Tuning a minibinder against a response regulator receiver domain

The target was a response regulator receiver domain-containing protein from Chitinophagaceae.

Target sequence: MEQPIKVLAIGRNEEIMTVLHRLLNAKEQRTGVTVTTDAEAVAACQQETFDIILFCAGVTPQEAAALTAKLRALQPRAVITRHFGGGSGLLENEIQNALAQRQ

Starting minibinder: SFDDGLTESEKNQRIKRVNKEMEPLVIKYFGKKAKKDPKKFLKISFKEEERIIYSLMEKKYGNQLSDEYKDEVLYSMLVLVFDMKQAVKAQ

Computed backbone of the complex, before any changes:
Amino acid sequence: MEQPIKVLAIGRNEEIMTVLHRLLNAKEQRTGVTVTTDAEAVAACQQETFDIILFCAGVTPQEAAALTAKLRALQPRAVITRHFGGGSGLLENEIQNALAQRQ
Amino acid sequence: SFDDGLTESEKNQRIKRVNKEMEPLVIKYFGKKAKKDPKKFLKISFKEEERIIYSLMEKKYGNQLSDEYKDEVLYSMLVLVFDMKQAVKAQ
């Protein structure tokens, strides 16, 4: 039985992250955890393994760079990428591109 | 439904096209409000943003989009409105 792809998504807007959480968990082959603070992101990475870590709306490039250093130590195999999602962006493309990088 | 029988790749291409077509509609609607009254624009609730975006989708596509696609498009347009609000706050 194939294990689902695990995604950690980190953003700042609670309501947008609620919609993203629903979208990440809409498919049987994928599960998503959404967090809104750095402390929650670190705690999640200490508790389980993720395939993909996404920086989402509201996380500045400086915040993402600083947190990436911590998360890479905890999750050495995860693909860490920025996903802005706005306008013509497509969440599914970002996920598929990240999965391709794991190989 | 026009998305019957599509591969996952074809579905993703369709969603990308829908996002590209929706973007100017969302910018026009919310941009007009932001220009007219920035403080009132910043106070538009999340629930009202959702309602407006769904209304724009329905006007453009009617019943042609499945619920699956609507969530993808909704998320993308909500992030766009969030970015527009951040730009207004920076002014």
């Amino acid at each position: 039985m194939e294990q689902p792809i695990k995604v950690l998504a980190i953003g700042r807007n609670e309501e947008i992250m609620t919609v993203l959480h629903r979208l990440l968990n809409a498919k049987e082959q994928r599960t998503g955890v959404t967090v809104t603070t750095d402390a929650e992101a670190v705690a999640a990475c200490q508790q389980e393994t993720f395939d993909i870590i996404l920086f989402c709306a509201g996380v500045t490039p400086q915040e993402a760079a600083a947190l990436t250093a911590k998360l890479r130590a905890l999750q050495p195999r995860a693909v860490i990428t920025r996903h802005f999602g706005g306008g013509s962006g497509l969440l599914e493309n970002e996920i598929q591109n990240a999965l391709a990088q794991r190989q | 439904s026009f998305d019957d029988g599509l591969t996952e790749s074809e579905k993703n291409q369709r969603i990308k096209r829908v996002n590209k077509e929706m973007e100017p509609l969302v910018i026009k609607y919310f941009g007009k409000k932001a220009k007219k009254d920035p403080k009132k624009f910043l106070k538009i609730s999340f629930k009202e943003e959702e309602r407006i975006i769904y209304s724009l989708m329905e006007k453009k596509y009617g019943n042609q989009l499945s619920d699956e696609y609507k969530d993808e498009v909704l998320y993308s347009m909500l992030v766009l409105v969030f970015d527009m609000k951040q730009a207004v706050k920076a002014q």

Every structure and every verdict on binding here was computed, and none was measured.

The first mutant of the starting design was L74V+V79I+L80F, all in the binder's fourth helix. V79 rested against the target's G85 and G86, while L74 grazed its R22 and L80 its G86 and G87. The predicted effect was strongly negative. I79 kept only G85, V74 had no steady partner and F80 merely brushed G86. Extra bulk may fit poorly against this glycine-rich loop, though no single mutation could be blamed.

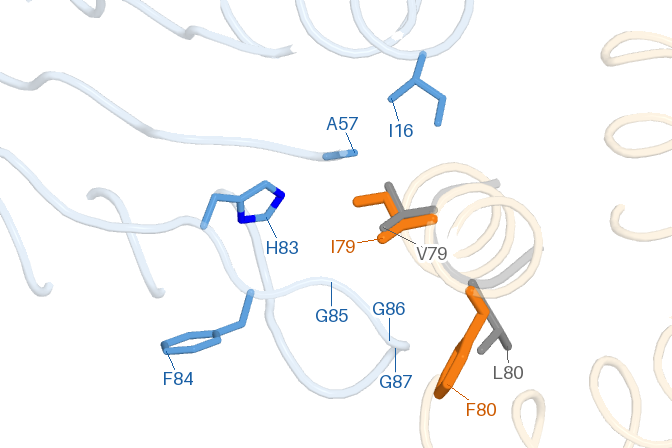
V79I and L80F near the target's H83 and G85 to G87, with old side chains in gray, new ones in orange and target residues in blue. Each close-up shows one of several predicted models, with close polar atoms joined by dashes; only those that persist from model to model count as bonds in the text.

E72Y+Y75F+V79E changed the same helix. E72 had touched the target's L23 but sat near the like-charged E92, Y75 lay among its I16, V19, L20, L23 and H83 and hydrogen-bonded to H83, and V79 met the glycine loop. This mutant came out ahead in the prediction and became the template. Y72 kept L23 and hydrogen-bonded to E92, F75 filled the same largely hydrophobic patch, and E79 hydrogen-bonded to H83 and the G86 backbone. Relieved repulsion and new polar bonds probably helped, but the credit belonged to the set.

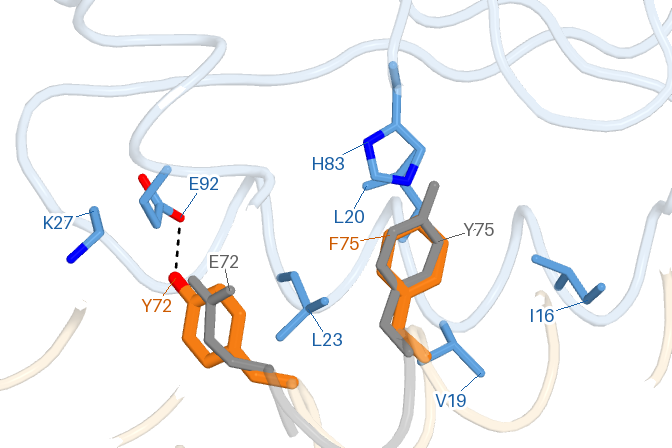
Y75F and E72Y with the target's I16, V19, L20, L23, H83 and E92.

L74K replaced a binder leucine that leaned on the target's V19 in the new template. It was predicted to be harmful. The lysine still reached V19 but put a positive charge near the target's R22, a likely source of repulsion.

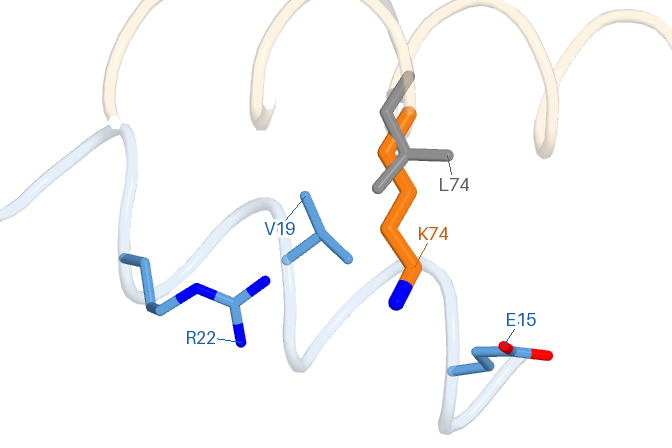
L74K beside the target's E15, V19 and R22.

In D71Y+E79A+D83E, the binder gave up D71, which formed a salt bridge with the target's R22 and touched L23, along with E79, the partner of H83, and D83, which skimmed G85. The mutant was expected to be a much weaker binder. Y71 lay against V19, R22 and L23, A79 touched only G85, and E83 grazed A57. The added nonpolar contact apparently could not replace the salt bridge and hydrogen bonds.

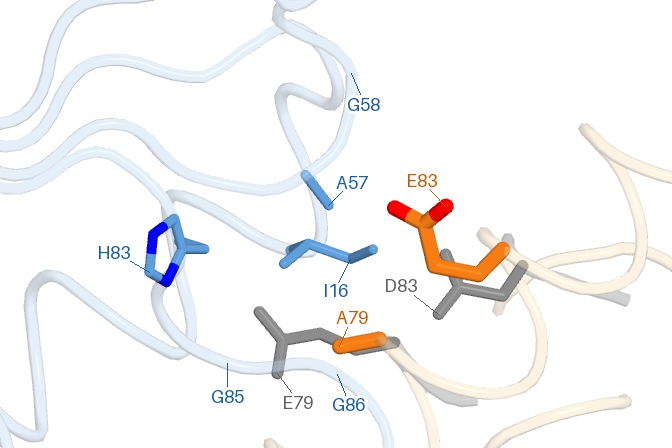
E79A and D83E near the target's A57, H83, G85 and G86.

F46Y added a hydroxyl to a ring in the binder's third helix that sat against the target's E15 and I16. It was predicted to be harmless but no improvement, so the template stayed. Y46 gained a hydrogen bond to the target's N13 and let go of I16, perhaps an even trade.

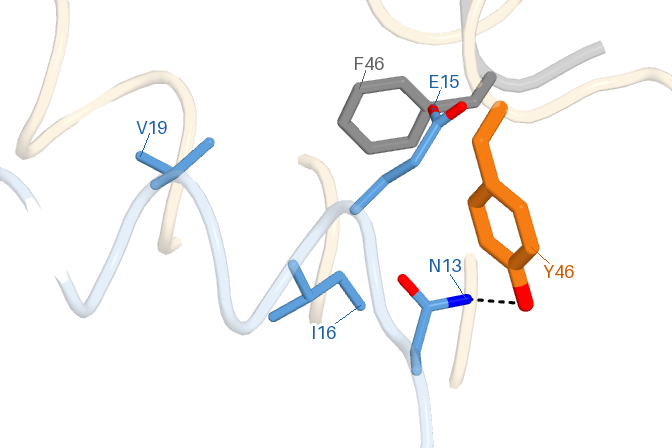
F46Y with the target's N13, E15, I16 and V19.

S76L enlarged a fourth-helix serine that only brushed the target's G86 and G87. The prediction put it far behind. Leucine made just glancing contact with H83, G86 and G89. There may be little room beside the loop, although the contacts did not explain so large a drop.

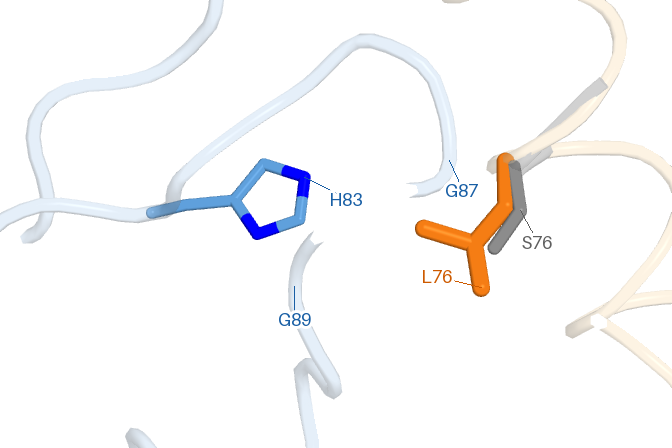
S76L near the target's H83, G87 and G89.

E79F put a ring in place of the binder glutamate bonded to the target's H83 and G86. It was predicted to be very damaging. F79 nestled against C56, A57, H83 and G85 but made neither hydrogen bond, suggesting that this spot rewards polar pairing more than added surface.

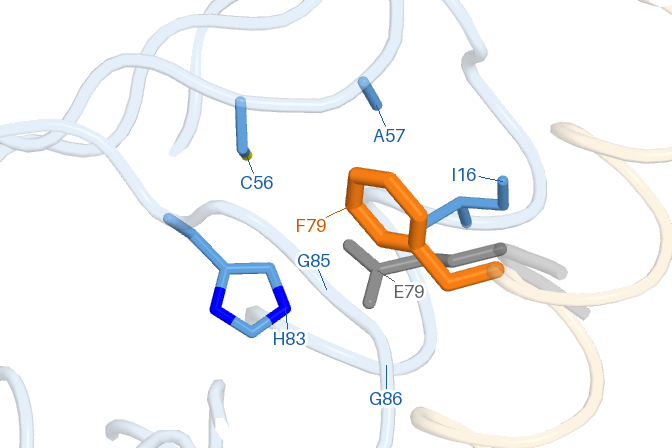
E79F among the target's C56, A57, H83, G85 and G86.

Y72R swapped out the binder tyrosine that lay on the target's L23 and hydrogen-bonded to E92. The predicted effect was negative. An arginine might have paired with E92, but it hardly reached either residue. The ring's snug fit seemed to matter more than an opposite charge.

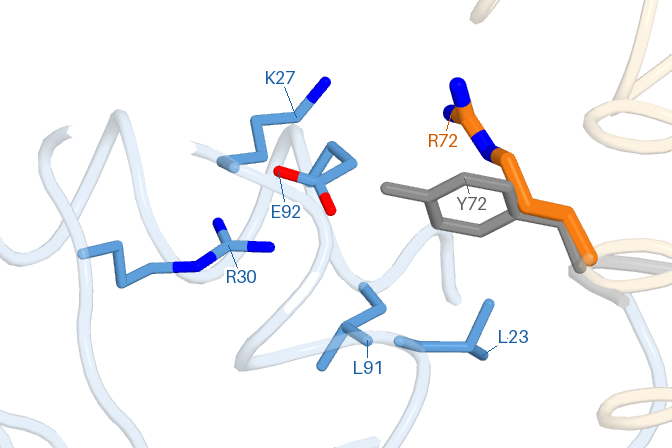
Y72R near the target's L23, K27 and E92.

F75R changed the binder ring seated among the target's I16, V19, L20, L23 and H83. A much weaker binder was expected. R75 hydrogen-bonded to H83 and formed a salt bridge with the target's E94, yet it abandoned I16, V19 and L20. Leaving that greasy patch uncovered probably cost more than the new bonds repaid.

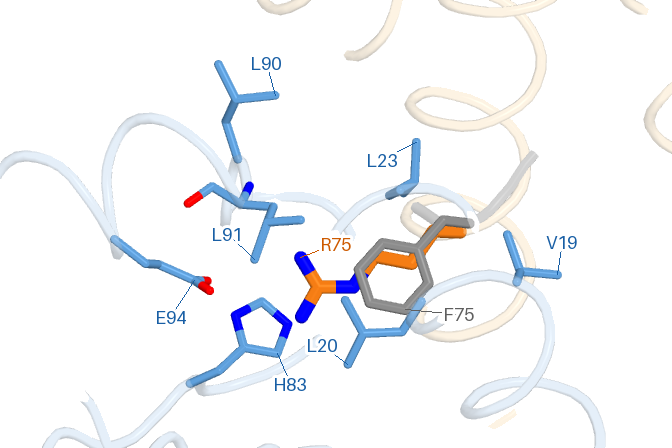
F75R with the target's V19, L20, L23, H83 and E94.

E23Q+F46I+Y72N spanned three binder helices. E23, in the first, had skimmed the target's G86, F46 had covered E15 and I16, and Y72 had held L23 and E92. The combination was predicted to be very harmful. Q23 bonded to the G87 backbone and I46 touched N13, E15 and I16, but N72 lost E92. That loss was a plausible cause, though not an isolated one.

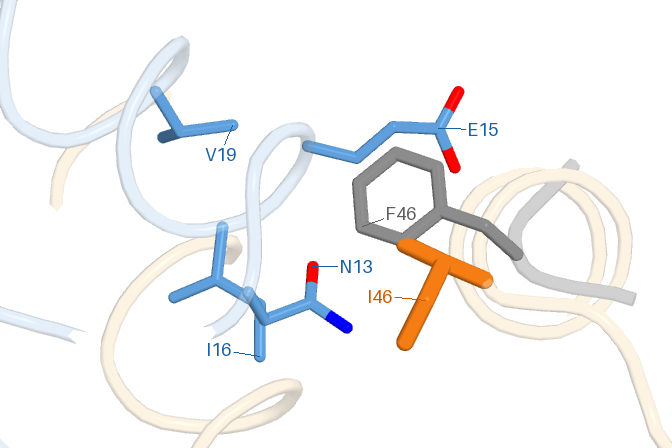
F46I, from the triple mutant, beside the target's N13, E15, I16 and V19.

E8T+E68H+F75Y altered two binder glutamates near the target's K27, with E8 forming a salt bridge and E68 just in reach, plus the ring in the hydrophobic patch. It came out far behind in the prediction. T8 touched the target's Q96 instead, and H68 found no stable partner. Y75 kept the patch and bonded to H83, while the binder's E79 lost its close fit against that histidine. Removing the acids near K27 may have hurt, as may crowding at H83.

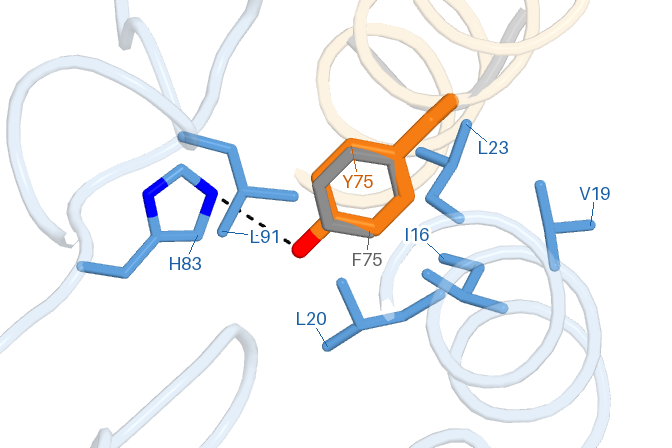
F75Y among the target's I16, V19, L20, L23 and H83.

E8R+Y72R+E79D changed the binder residues paired with the target's K27, E92 and H83, respectively. The predicted effect was heavily negative. R8 lost the salt bridge, R72 touched E92 without a hydrogen bond, and the shorter D79 kept a bond to H83 but not to G86. Y72R had already fallen behind alone, and the other two probably deepened the loss.

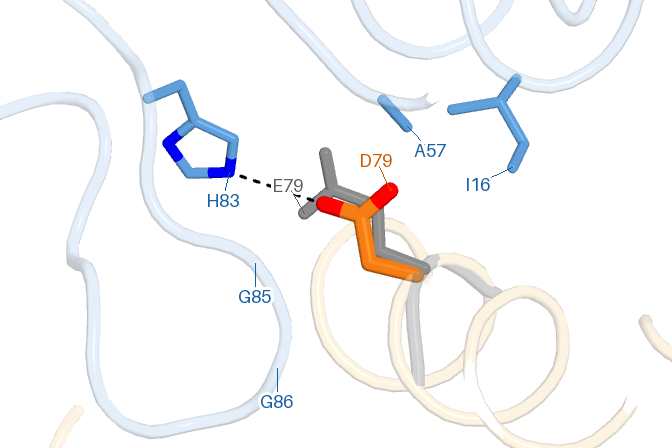
E79D near the target's H83, G85 and G86.

E79K reversed the charge of the binder residue that spanned the target's H83, G85 and G86. It was predicted to be severely damaging. Lysine still hydrogen-bonded to H83 but left the glycines, so a bond to the histidine was apparently not enough. Unlike a carboxylate, lysine cannot accept a hydrogen bond from a backbone NH.

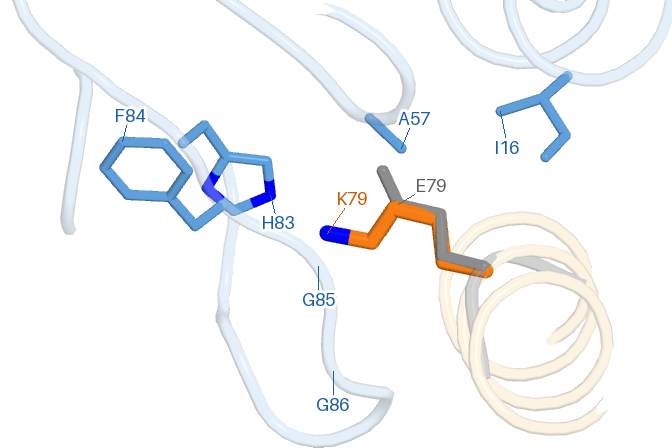
E79K near the target's H83, G85 and G86.

D71V removed the binder aspartate that paired with the target's R22 and touched L23. This mutant was expected to bind far more weakly. Valine only grazed V19, and the whole binder shifted on the target, which suggested that the salt bridge helped hold the helix in place.

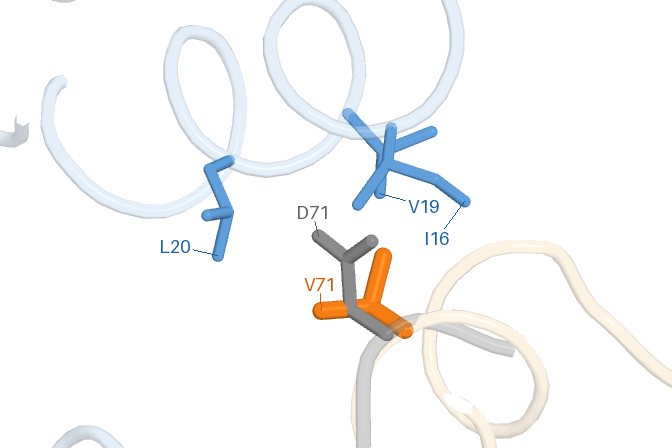
D71V near the target's I16, V19 and L20, with the old binder laid onto the new pose.

F46I, now on its own, replaced the binder ring lying on the target's E15 and I16. It was predicted to be harmful. Isoleucine retained only E15. Tyrosine had also lost I16 but gained a hydrogen bond, and isoleucine offered neither that bond nor a broad ring, which may explain the difference.

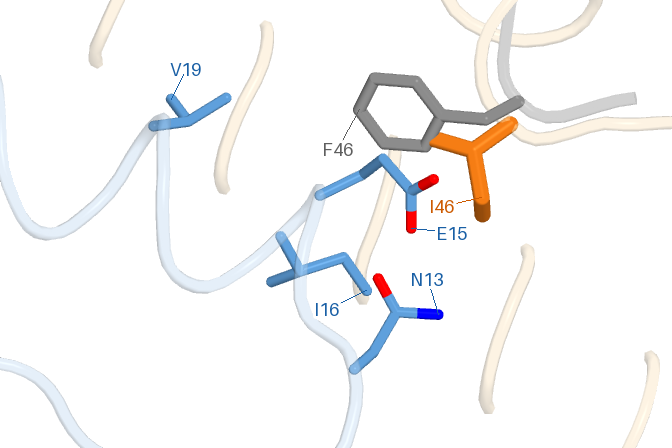
F46I with the target's N13, E15, I16 and V19.

Y72D put an acid where the binder's tyrosine met the target's L23 and E92. It came out behind in the prediction. D72 still touched L23 but lost the hydrogen bond and sat close to E92, probably restoring the repulsion faced by the starting glutamate.

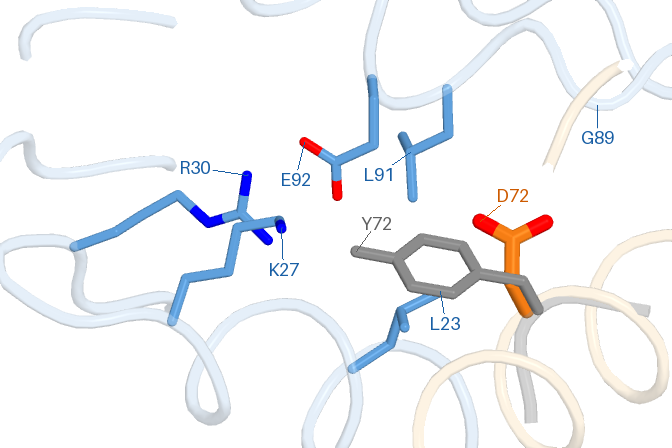
Y72D near the target's L23 and E92.

L80E replaced a fourth-helix leucine that rested on the target's G86. The predicted effect was sharply negative. E80 made no lasting contact and the binder's pose moved. The leucine may have steadied the helix against the loop, though one lost contact said little about why.

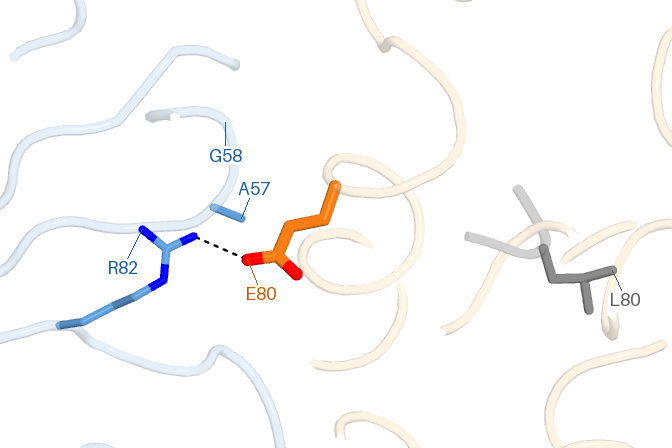
L80E near the target's A57, G58 and R82, with the old binder laid onto the new pose.

D71E lengthened the binder acid that bridged to the target's R22 and touched L23. It was predicted to be advantageous and became the template. E71 kept the salt bridge and no longer touched L23. No new contact explained the gain, but glutamate may reach R22 more comfortably, and it generally suits a helix better than aspartate.

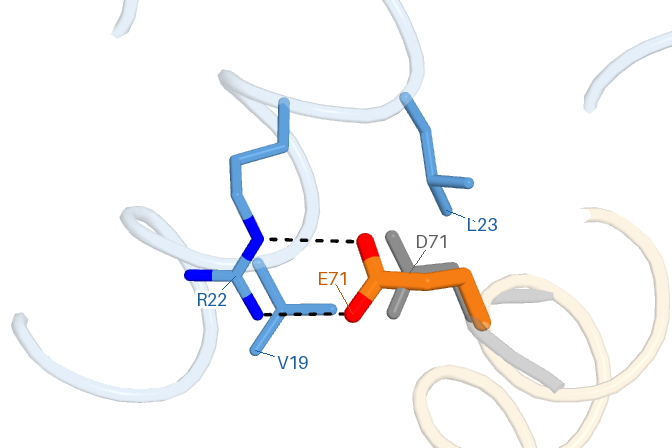
D71E with the target's V19, R22 and L23.

E79S shortened the binder glutamate, which in this template bonded to the target's H83 and lay against G85. It was expected to be a weaker binder. Serine only skimmed its neighbors and seemed too short to bond to H83. New hydrogen bonds from the binder's N19 and E23 to the target's glycine loop did not make up the difference.

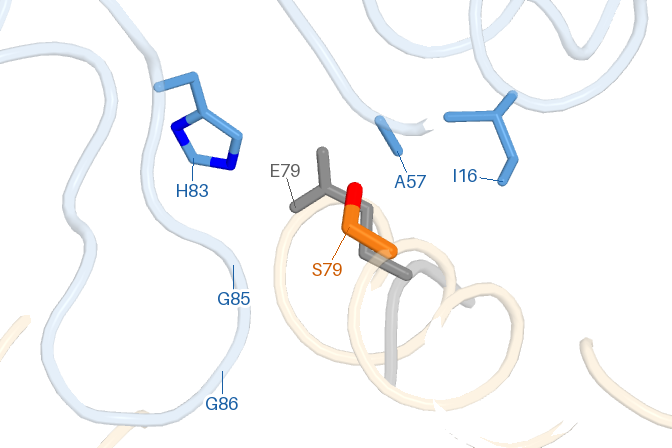
E79S near the target's I16, A57, H83 and G85.

The best design therefore carried D71E+E72Y+Y75F+V79E. It came out far ahead of the start in the prediction, with a confidently modelled interface.

Final sequence: SFDDGLTESEKNQRIKRVNKEMEPLVIKYFGKKAKKDPKKFLKISFKEEERIIYSLMEKKYGNQLSDEYKEYVLFSMLELVFDMKQAVKAQ

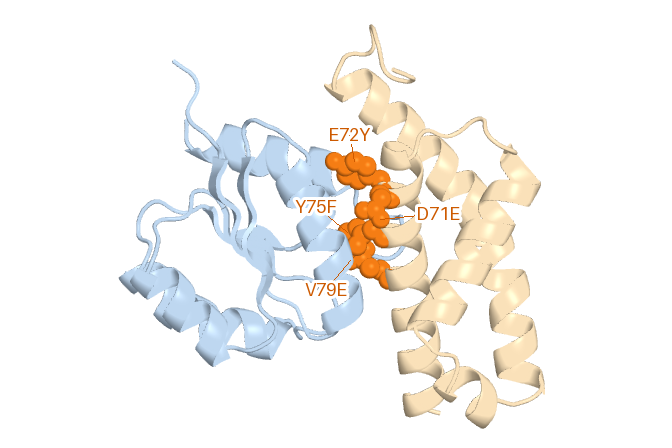
The final complex, with the target in pale blue, the binder in pale orange and side chains that differ from the start as orange spheres.

Against this target, the predictions favor a fourth helix with a hydrophobic center and well-matched polar residues around it. The binder's F75 covers the target's I16, V19, L20 and L23, supported by its own L78 and F82, which were never varied. Position 71 wants an acid for the target's R22, preferably glutamate. Position 72 does best with tyrosine, reaching both L23 and E92, and position 79 with glutamate, fitting H83 and the glycine loop. Elsewhere on the binder, an aromatic ring suits position 46, and the acids at 8 and 68 pair with the target's K27, though neither was tested alone.

The predictions disfavor a charge in the hydrophobic patch, a positive residue near the target's R22 and an acid near its E92. They also argue against enlarging the binder's S76, charging its L80, or giving up the polar bonds at 71 and 79 for more nonpolar contact.